Interviewer: Two sequences open the discussion. The target is acylphosphatase from Lactobacillus selangorensis, possibly one domain of it: MKMTQKAVSMKVTGIVQGVGFRWVAQRIANQLHLNGFVRNNPDGTVYTEVVGAEADVNKYIEMISGGPSPSSRVDHVEIHTLNPLPDYKEFKVTF
Interviewer: The binder is a nanobody, and its starting design is: QVQLVESGGGLAKPGGSLRLSCVATGTISRIYTAGWYRQAPGKDRELVAEIDSDGSTKYADSVKGRFTISRDDAKNAVYLQMSDLKSEDTAVYYCNIRVKERSGNIITITDYWGQGTRVTVSS

Here is the predicted structure of the unmutated complex.
Amino acid sequence: MKMTQKAVSMKVTGIVQGVGFRWVAQRIANQLHLNGFVRNNPDGTVYTEVVGAEADVNKYIEMISGGPSPSSRVDHVEIHTLNPLPDYKEFKVTF
Amino acid sequence: QVQLVESGGGLAKPGGSLRLSCVATGTISRIYTAGWYRQAPGKDRELVAEIDSDGSTKYADSVKGRFTISRDDAKNAVYLQMSDLKSEDTAVYYCNIRVKERSGNIITITDYWGQGTRVTVSS
């Protein structure tokens, strides 16, 4: 199988703040061996970037878009491919 | 504007069957993923069934073997056949239809949600 590297940014709209979203996102990213970060935006959205193997990045997108925490509801996700690839060394929950 | 029209809920006895339908109105792109979620009083919303663009399905453990999700892309519709109903299946059921669009370097995923249809299972 091909181990192509990929990076994306995601802006997630919905009921996504105050519902454990960022901590579940971190757990998912760590399980998938992805580096990057997740943060709450002032407009009520969640922003996240991940870098890693393409299959794992695609899985992260799928899991986040499905509303990864029980109290969340994802209404809209805008995804951009990032080039050049960011050089993150871990996955952080940031501000 | 897009709206989801849910139907097929109502009252059932244990062991009975219901078929939920969800049809998108208006103009939408082809359905990428669709699913049914449910929420019982005092509980969190949970995934019941999901069907992907390639026809692959996923079910909650509590409904495996009893419920079947299907889709009809020509009608922009998704269905949930519920069999061998149990009192624990009592909830409001929500349809979710997810549309994925690509414009150059940008992928957009839009989720449409139904208003919910009540299913009550009692003797």

Interviewer: Where does the nanobody sit on the target?

Designer: Mostly along one edge strand, target residues Arg73 to Thr81, with additional contacts on the nearby helix and loop around Glu62 to Ser72. Every structure and every verdict here is a computer estimate drawn from predicted interfaces; nothing has been measured at the bench. Residues are numbered straight along each chain, not by an antibody scheme.

The binder's CDR3 does most of the work. Its Ile107, Ile109 and Asp111 pair backbone to backbone with the target's Ile79, Val77 and Asp75, as neighboring strands in a sheet do. Between them, Thr108 rests on the target's His76 and Thr110 hydrogen-bonds to it, while Ile106 covers His80. Arg98, also in CDR3, reaches the backbone of Ser65. From the framework, Asp44 sits against Pro70, Arg45 bonds to the backbone of Ser72, and Trp113 lies against Arg73. This design is the first template.

Interviewer: Start with Asn105Phe/Thr110Ser, both in CDR3. Is the variant worse at binding than the template?

Designer: Yes, it is predicted to be worse, so the template stays. In the template, Asn105 only grazes target residues Ile79, His80 and Thr81, while Thr110 holds its hydrogen bond to His76. The variant has no reliably modelled placement for either new side chain, so the contacts can't explain the drop or divide the blame.

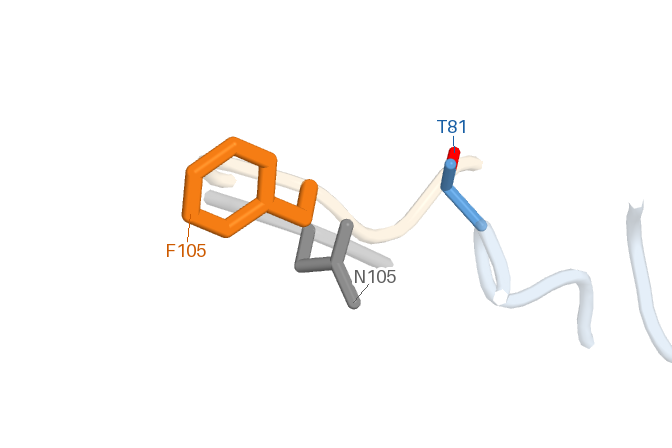
Asn105Phe in the binder, with the old side chain in gray, the new one in orange and target residue Thr81 in blue. Here and below, any dashes link polar atoms that lie close in one sampled model; the text goes by what most predictions agree on, which may be fewer bonds.

Interviewer: Hey, Arg98Gln/Thr108Trp: good idea or bad idea for binding?

Designer: Bad idea; predicted binding drops, and the template is kept. Arg98 starts with a hydrogen bond to the backbone of the target's Ser65, and Thr108 starts against His76. Gln98 is shorter and uncharged, and Trp108 is far bulkier than threonine. Either change might hurt, but the model doesn't place this variant dependably, so that remains a guess.

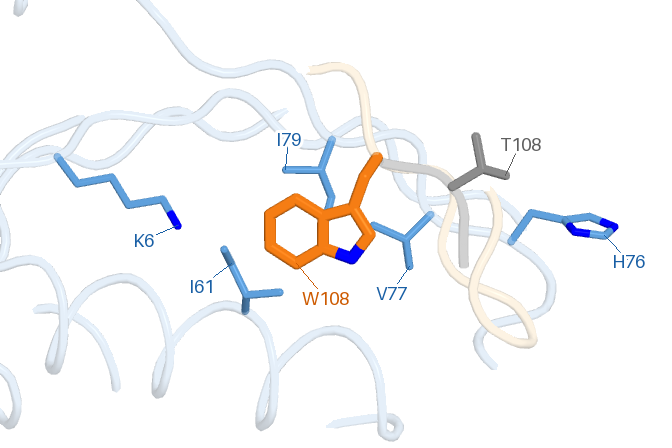
Thr108Trp in the binder, drawn with target residues Lys6, Ile61, His76, Val77 and Ile79.

Interviewer: Does Asn105Phe/Ile109Tyr improve binding to the target?

Designer: No, the prediction is that it makes binding worse. The template is unchanged. Ile109 is central: its backbone pairs with the target's Val77 and its side chain packs against Ile79. Tyrosine is larger and carries a polar hydroxyl, which may suit that greasy spot less well. Asn105 has only light contacts to lose. Again, no trustworthy pose shows what the new side chains do.

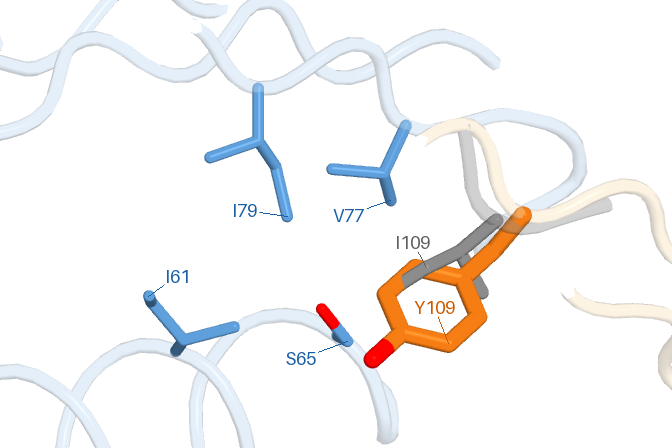
Ile109Tyr in the binder, drawn with target residues Ile61, Ser65, Val77 and Ile79.

Interviewer: Say what Ile107Tyr/Asp111Asn does to the interaction with the target.

Designer: It tightens the interaction, by prediction, and both substitutions enter the template. Tyr107 keeps what Ile107 had, the backbone pairing and the packing on the target's Ile79. Asn111 keeps its pairing with Asp75 and adds side-chain hydrogen bonds to the backbones of Ser65 and Val74. Elsewhere, the binder's Arg98 forms a salt bridge with Glu62, and Thr108 now also packs on Glu78. One likely contribution is that Asn111 removes a negative charge from beside the target's Asp75. Still, the two substitutions arrive together, so neither can claim the gain.

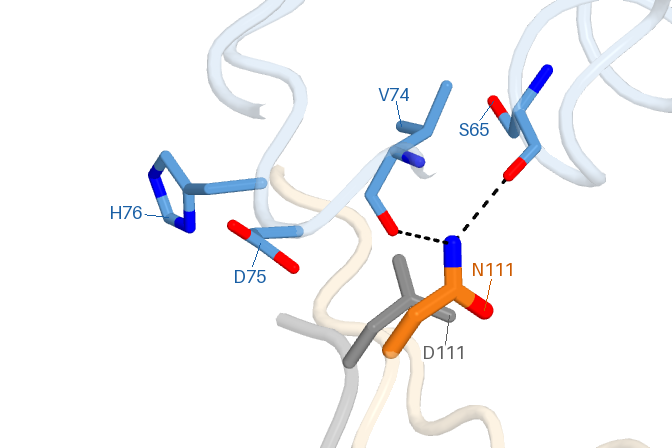
Asp111Asn in the binder, drawn with target residues Ser65, Val74, Asp75 and His76.

Interviewer: Next is CDR2. Give a verdict on Asp54Gly: tighter, looser, or same binding?

Designer: Same, as far as the prediction can tell, and the template keeps Asp54. Neither the aspartate nor the glycine has a lasting contact with the target. With nothing there to gain or lose, a flat result is unsurprising.

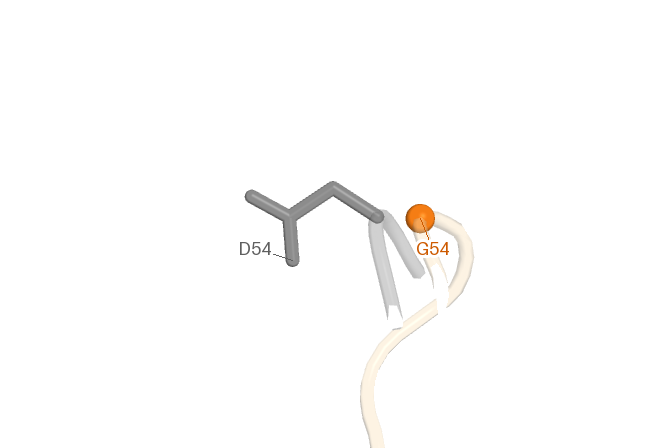
Asp54Gly in the binder, with no target residue close enough to be drawn.

Interviewer: Is the Tyr107Ile/Thr110Ser variant worse at binding than the template?

Designer: No, they're comparable in the prediction, and the template keeps Tyr107 and Thr110. Ile107 makes the same backbone pairing and packing on the target's Ile79 as Tyr107. Ser110 loses the hydrogen bond to His76 and merely brushes Asp75 and His76. The Arg98 salt bridge to Glu62 and the Thr108 contact with Glu78 also vanish, yet the estimate hardly moves. That hints that Tyr107 isn't essential, though a paired test can't prove it.

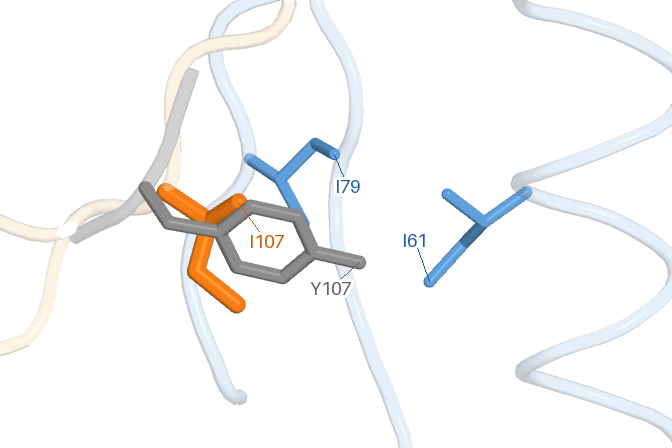
Tyr107Ile in the binder, drawn with target residues Ile61 and Ile79.

Interviewer: Hey, Thr110His on its own: good idea or bad idea for binding?

Designer: Bad idea; modelled binding falls, and Thr110 stays. Threonine's hydrogen bond to the target's His76 gives way to simple packing by His110. Arg98 trades its salt bridge with Glu62 for a hydrogen bond to that residue's backbone, Thr108 lets go of Glu78, and the binder's Asp52 ends up near Glu62, negative beside negative. The lost polar contact at His76 is a plausible reason, with those shifts perhaps adding to it.

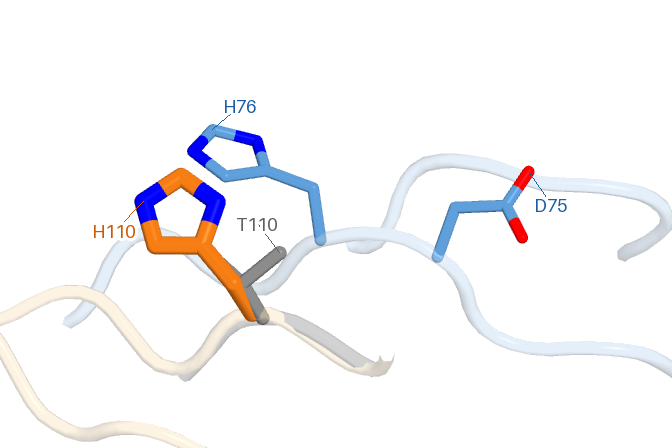
Thr110His in the binder, drawn with target residues Asp75 and His76.

Interviewer: Does Thr110Asp/Asn111Asp improve binding to the target?

Designer: No, it is expected to bind less well, so the template holds. Asp110 still hydrogen-bonds to the target's His76. Asp111 keeps the backbone pairing with Asp75 but gives up the side-chain bonds to the backbones of Ser65 and Val74. Arg98 loses its salt bridge to Glu62, while Asn105 gains a backbone pairing with Thr81. The probable problem is charge, since two new negative side chains now sit close to the target's Asp75. The pair doesn't show which one matters more.

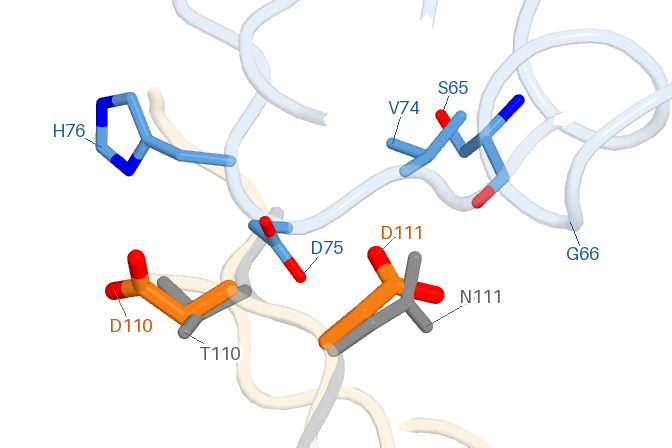
Asn111Asp and Thr110Asp in the binder, drawn with target residues Ser65, Gly66, Val74, Asp75 and His76.

Interviewer: Say what Thr108Tyr does to the interaction with the target.

Designer: It tightens the interaction in the prediction, and Tyr108 joins the template. This substitution is alone, so the gain belongs to it. The partners don't change: threonine and tyrosine both pack on the target's His76 and Glu78. Tyrosine probably covers more of them with its broad aromatic ring. Size alone is no guarantee, though, given that tryptophan here, paired with Arg98Gln, came out worse.

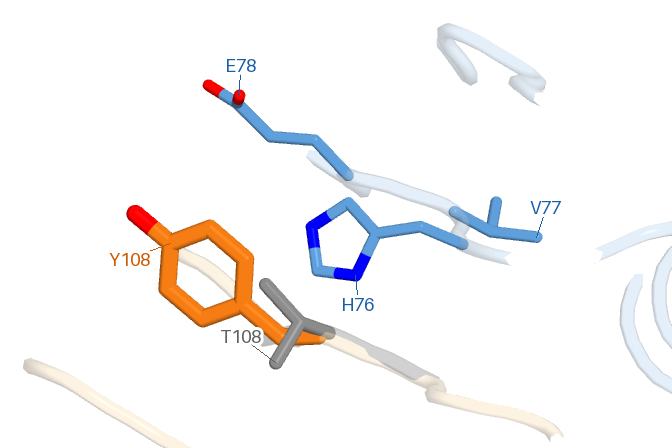
Thr108Tyr in the binder, drawn with target residues His76, Val77 and Glu78.

Interviewer: Asp54Gly again, now on the new template. Give a verdict: tighter, looser, or same binding?

Designer: Same, by the estimate, and Asp54 remains. Position 54 still has no steady contact on either side of the change. The model does bring the binder's Glu50 near the target's Glu62, two like charges, but that has no visible effect on the outcome.

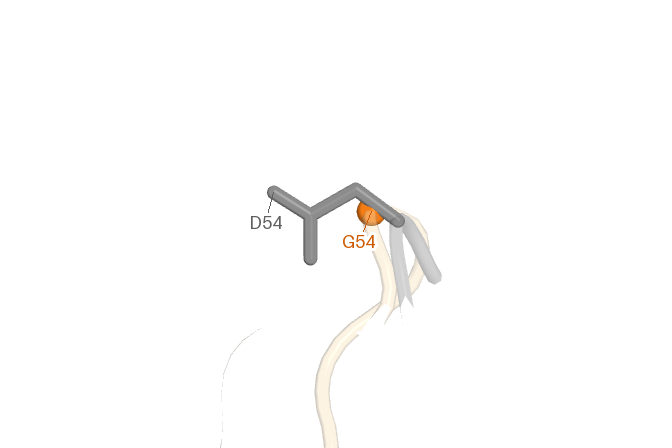
Asp54Gly in the binder on the updated template, with no target residue close enough to be drawn.

Interviewer: Is the Tyr108Thr/Thr110Tyr variant worse at binding than the template?

Designer: Yes, it's predicted to be worse, and the template stands. Thr108 keeps its packing on the target's His76 but drops Glu78. Tyr110 packs on His76 where Thr110 had hydrogen-bonded to it. An aromatic ring therefore doesn't seem interchangeable between these two positions. Losing Tyr108 is a likely part of the cost, since adding it alone had helped, but the share due to Tyr110 is unknown.

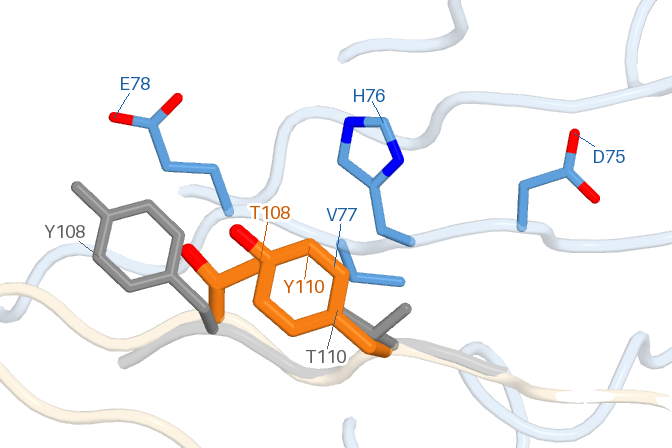
Tyr108Thr and Thr110Tyr in the binder, drawn with target residues Asp75, His76, Val77 and Glu78.

Interviewer: Hey, Ile109Pro/Asn111Ser: good idea or bad idea for binding?

Designer: Bad idea; predicted binding drops by a large margin, and the template is kept. Ile109 pairs with the target's Val77 and packs on Ser65 and Ile79. Asn111 pairs with Asp75 and bonds to the backbones of Ser65 and Val74. Proline lacks the backbone N-H that strand pairing commonly uses, so Pro109 is a natural suspect. The variant isn't placed with confidence, however, and Ser111 may share the blame.

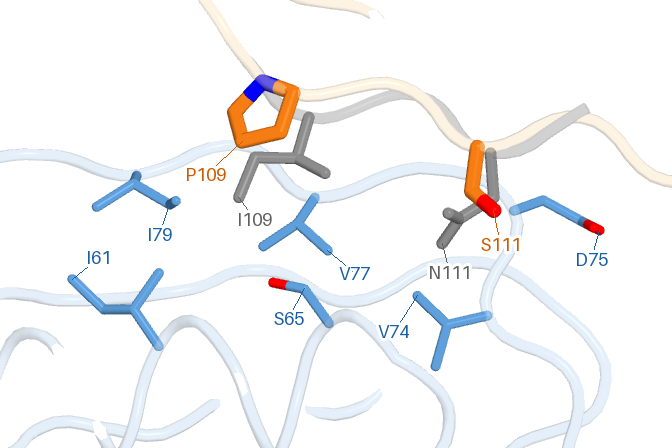
Ile109Pro and Asn111Ser in the binder, laid onto the earlier design's pose, with target residues Ile61, Ser65, Val74, Asp75, Val77 and Ile79.

Interviewer: Does Ile106Val/Thr110Leu improve binding to the target?

Designer: No, the model expects weaker binding, and the template is unchanged. Val106 still packs on the target's His80, as Ile106 did. Leu110 packs on His76 but can't replace threonine's side-chain hydrogen bond. That loss is the clearer explanation, although the slightly smaller Val106 could also contribute.

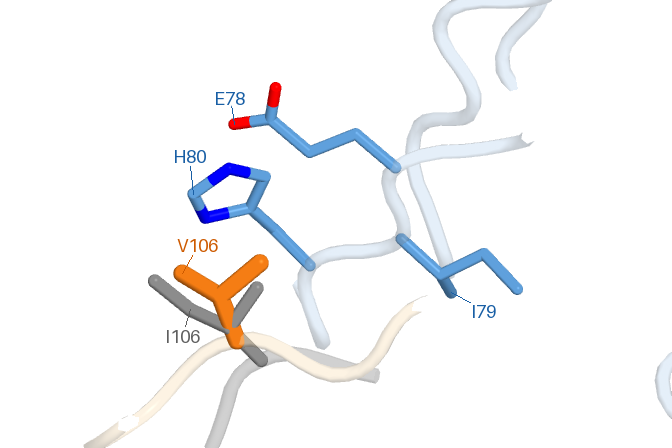
Ile106Val in the binder, drawn with target residues Glu78, Ile79 and His80.

Interviewer: Say what Asn105Asp does to the interaction with the target.

Designer: Nothing notable; the predicted interaction holds, and Asn105 stays in the template. Both side chains make the same faint contacts with the target's Ile79, His80 and Thr81. The added negative charge seems to find little there to help or harm it.

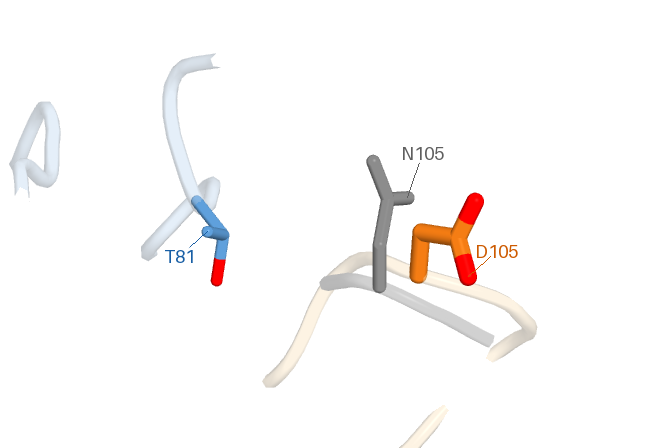
Asn105Asp in the binder, drawn with target residue Thr81.

Interviewer: Give a verdict on Arg98Gly/Tyr108Phe: tighter, looser, or same binding?

Designer: Looser, according to the prediction, so the template keeps Arg98 and Tyr108. Phe108 still packs on the target's His76 and Glu78, lacking only tyrosine's hydroxyl. Gly98 has no side chain and loses Arg98's light touches on Glu62, Ser65 and Gly66. Around them, Tyr37 gains a hydrogen bond to Gly66's backbone and Asp52 packs on Glu62, but Asp44 leaves Pro70 and Arg45 comes near Arg73, positive beside positive. The two substitutions can't be separated.

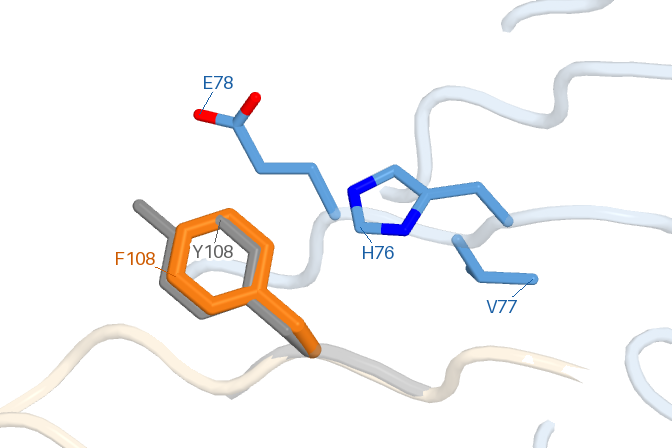
Tyr108Phe in the binder, drawn with target residues His76, Val77 and Glu78.

Interviewer: Thr33Ile/Tyr107Leu joins CDR1 to CDR3. Is the variant worse at binding than the template?

Designer: No, it's better by prediction, and both substitutions are carried forward. Thr33 had no steady contact; Ile33 lightly touches the target's Glu62. Leu107 preserves the backbone pairing and the packing on Ile79, and neighboring Ile106 now packs on Glu78 too. A compact, greasy leucine plausibly suits Ile79, but the gain belongs to the pair.

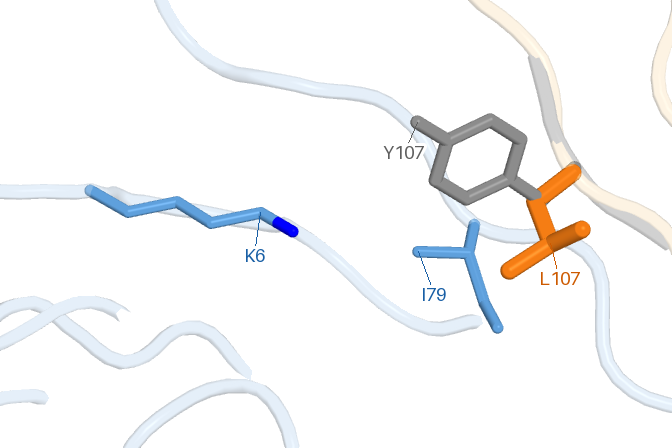
Tyr107Leu in the binder, drawn with target residues Lys6 and Ile79.

Interviewer: Hey, Thr110Lys: good idea or bad idea for binding?

Designer: Bad idea; binding is expected to weaken, and Thr110 remains. Lys110 packs on the target's His76 but no longer hydrogen-bonds to it. As with Thr110His, the single change trades a polar contact for plain packing, which probably explains the result.

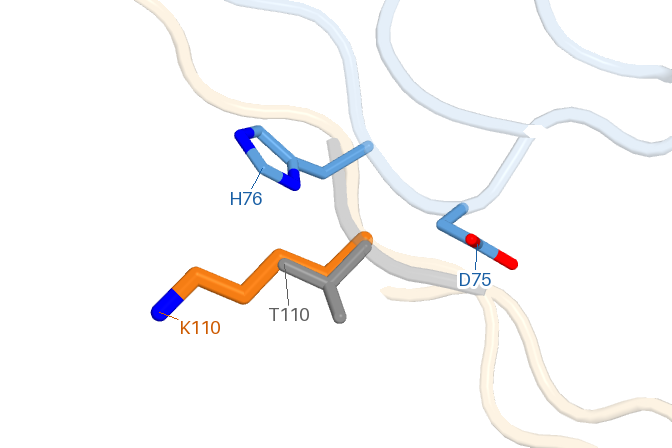
Thr110Lys in the binder, drawn with target residues Asp75 and His76.

Interviewer: Does Leu107Ile/Asn111Pro improve binding to the target?

Designer: No, it makes predicted binding far worse, and the template is retained. Ile107 keeps leucine's pairing and packing on the target's Ile79. Pro111 still packs on Val74 and Asp75, but the backbone pairing with Asp75 and the side-chain bonds to the backbones of Ser65 and Val74 are gone. Trp113 also loses its hydrogen bond to Val74's backbone. New contacts from Ile33 and Arg98 don't make up for this. Proline, with no backbone N-H and no amide side chain, is the likelier culprit, though it wasn't tested alone.

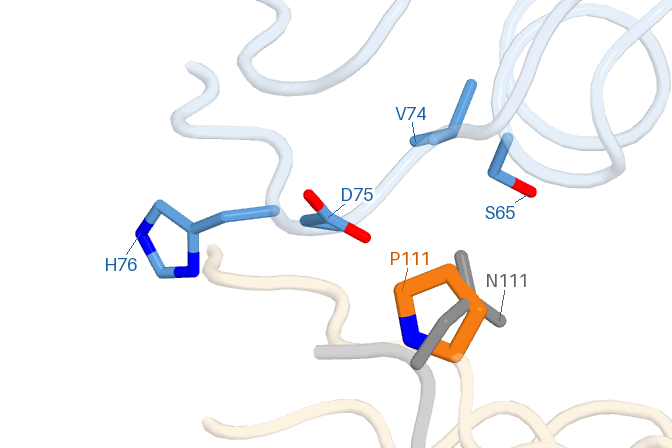
Asn111Pro in the binder, drawn with target residues Ser65, Val74, Asp75 and His76.

Interviewer: Which design is the overall best, and what separates it from the start?

Designer: It is the template carrying Thr33Ile, Ile107Leu, Thr108Tyr and Asp111Asn relative to the start. It is predicted to bind far better than the starting design, with moderate confidence in the modelled interface. Whether it binds in reality is unknown. Its sequence is: QVQLVESGGGLAKPGGSLRLSCVATGTISRIYIAGWYRQAPGKDRELVAEIDSDGSTKYADSVKGRFTISRDDAKNAVYLQMSDLKSEDTAVYYCNIRVKERSGNILYITNYWGQGTRVTVSS

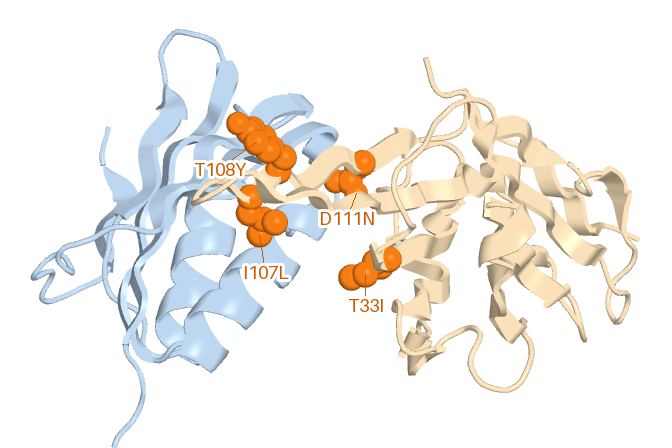
The whole final complex, with the target in pale blue, the binder in pale orange and the side chains that differ from the start as orange spheres.

Interviewer: What does this target want from a binder?

Designer: The predictions favor a CDR3 that lies along the target's edge strand and keeps its backbone pairing at 107, 109 and 111. Position 107 wants a side chain that packs on Ile79. Leucine is in the best design, while isoleucine and tyrosine keep the same contacts. Position 109 favors isoleucine; tyrosine and proline appear only in losing pairs.

Position 108 has the clearest positive lesson: tyrosine beats threonine on its own, over His76 and Glu78. Position 110 favors threonine, small and able to hydrogen-bond to His76. Histidine and lysine each lose when tested alone, and leucine, tyrosine and aspartate lose in pairs. Aspartate even keeps the bond, so the contact isn't sufficient by itself. Serine is roughly neutral in one pair and worse in another.

Position 111 favors asparagine, whose neutral amide reaches the backbones of Ser65 and Val74 beside Asp75. That rests on paired substitutions, so some doubt remains. Arg98 is also worth keeping, cautiously, since both replacements came in losing pairs. Positions 54 and 105 offer little leverage: Asp54Gly and Asn105Asp change almost nothing.

What the predictions advise against is proline in the pairing stretch, extra negative charge near Asp75, and giving up the hydrogen bond to His76 for bulk.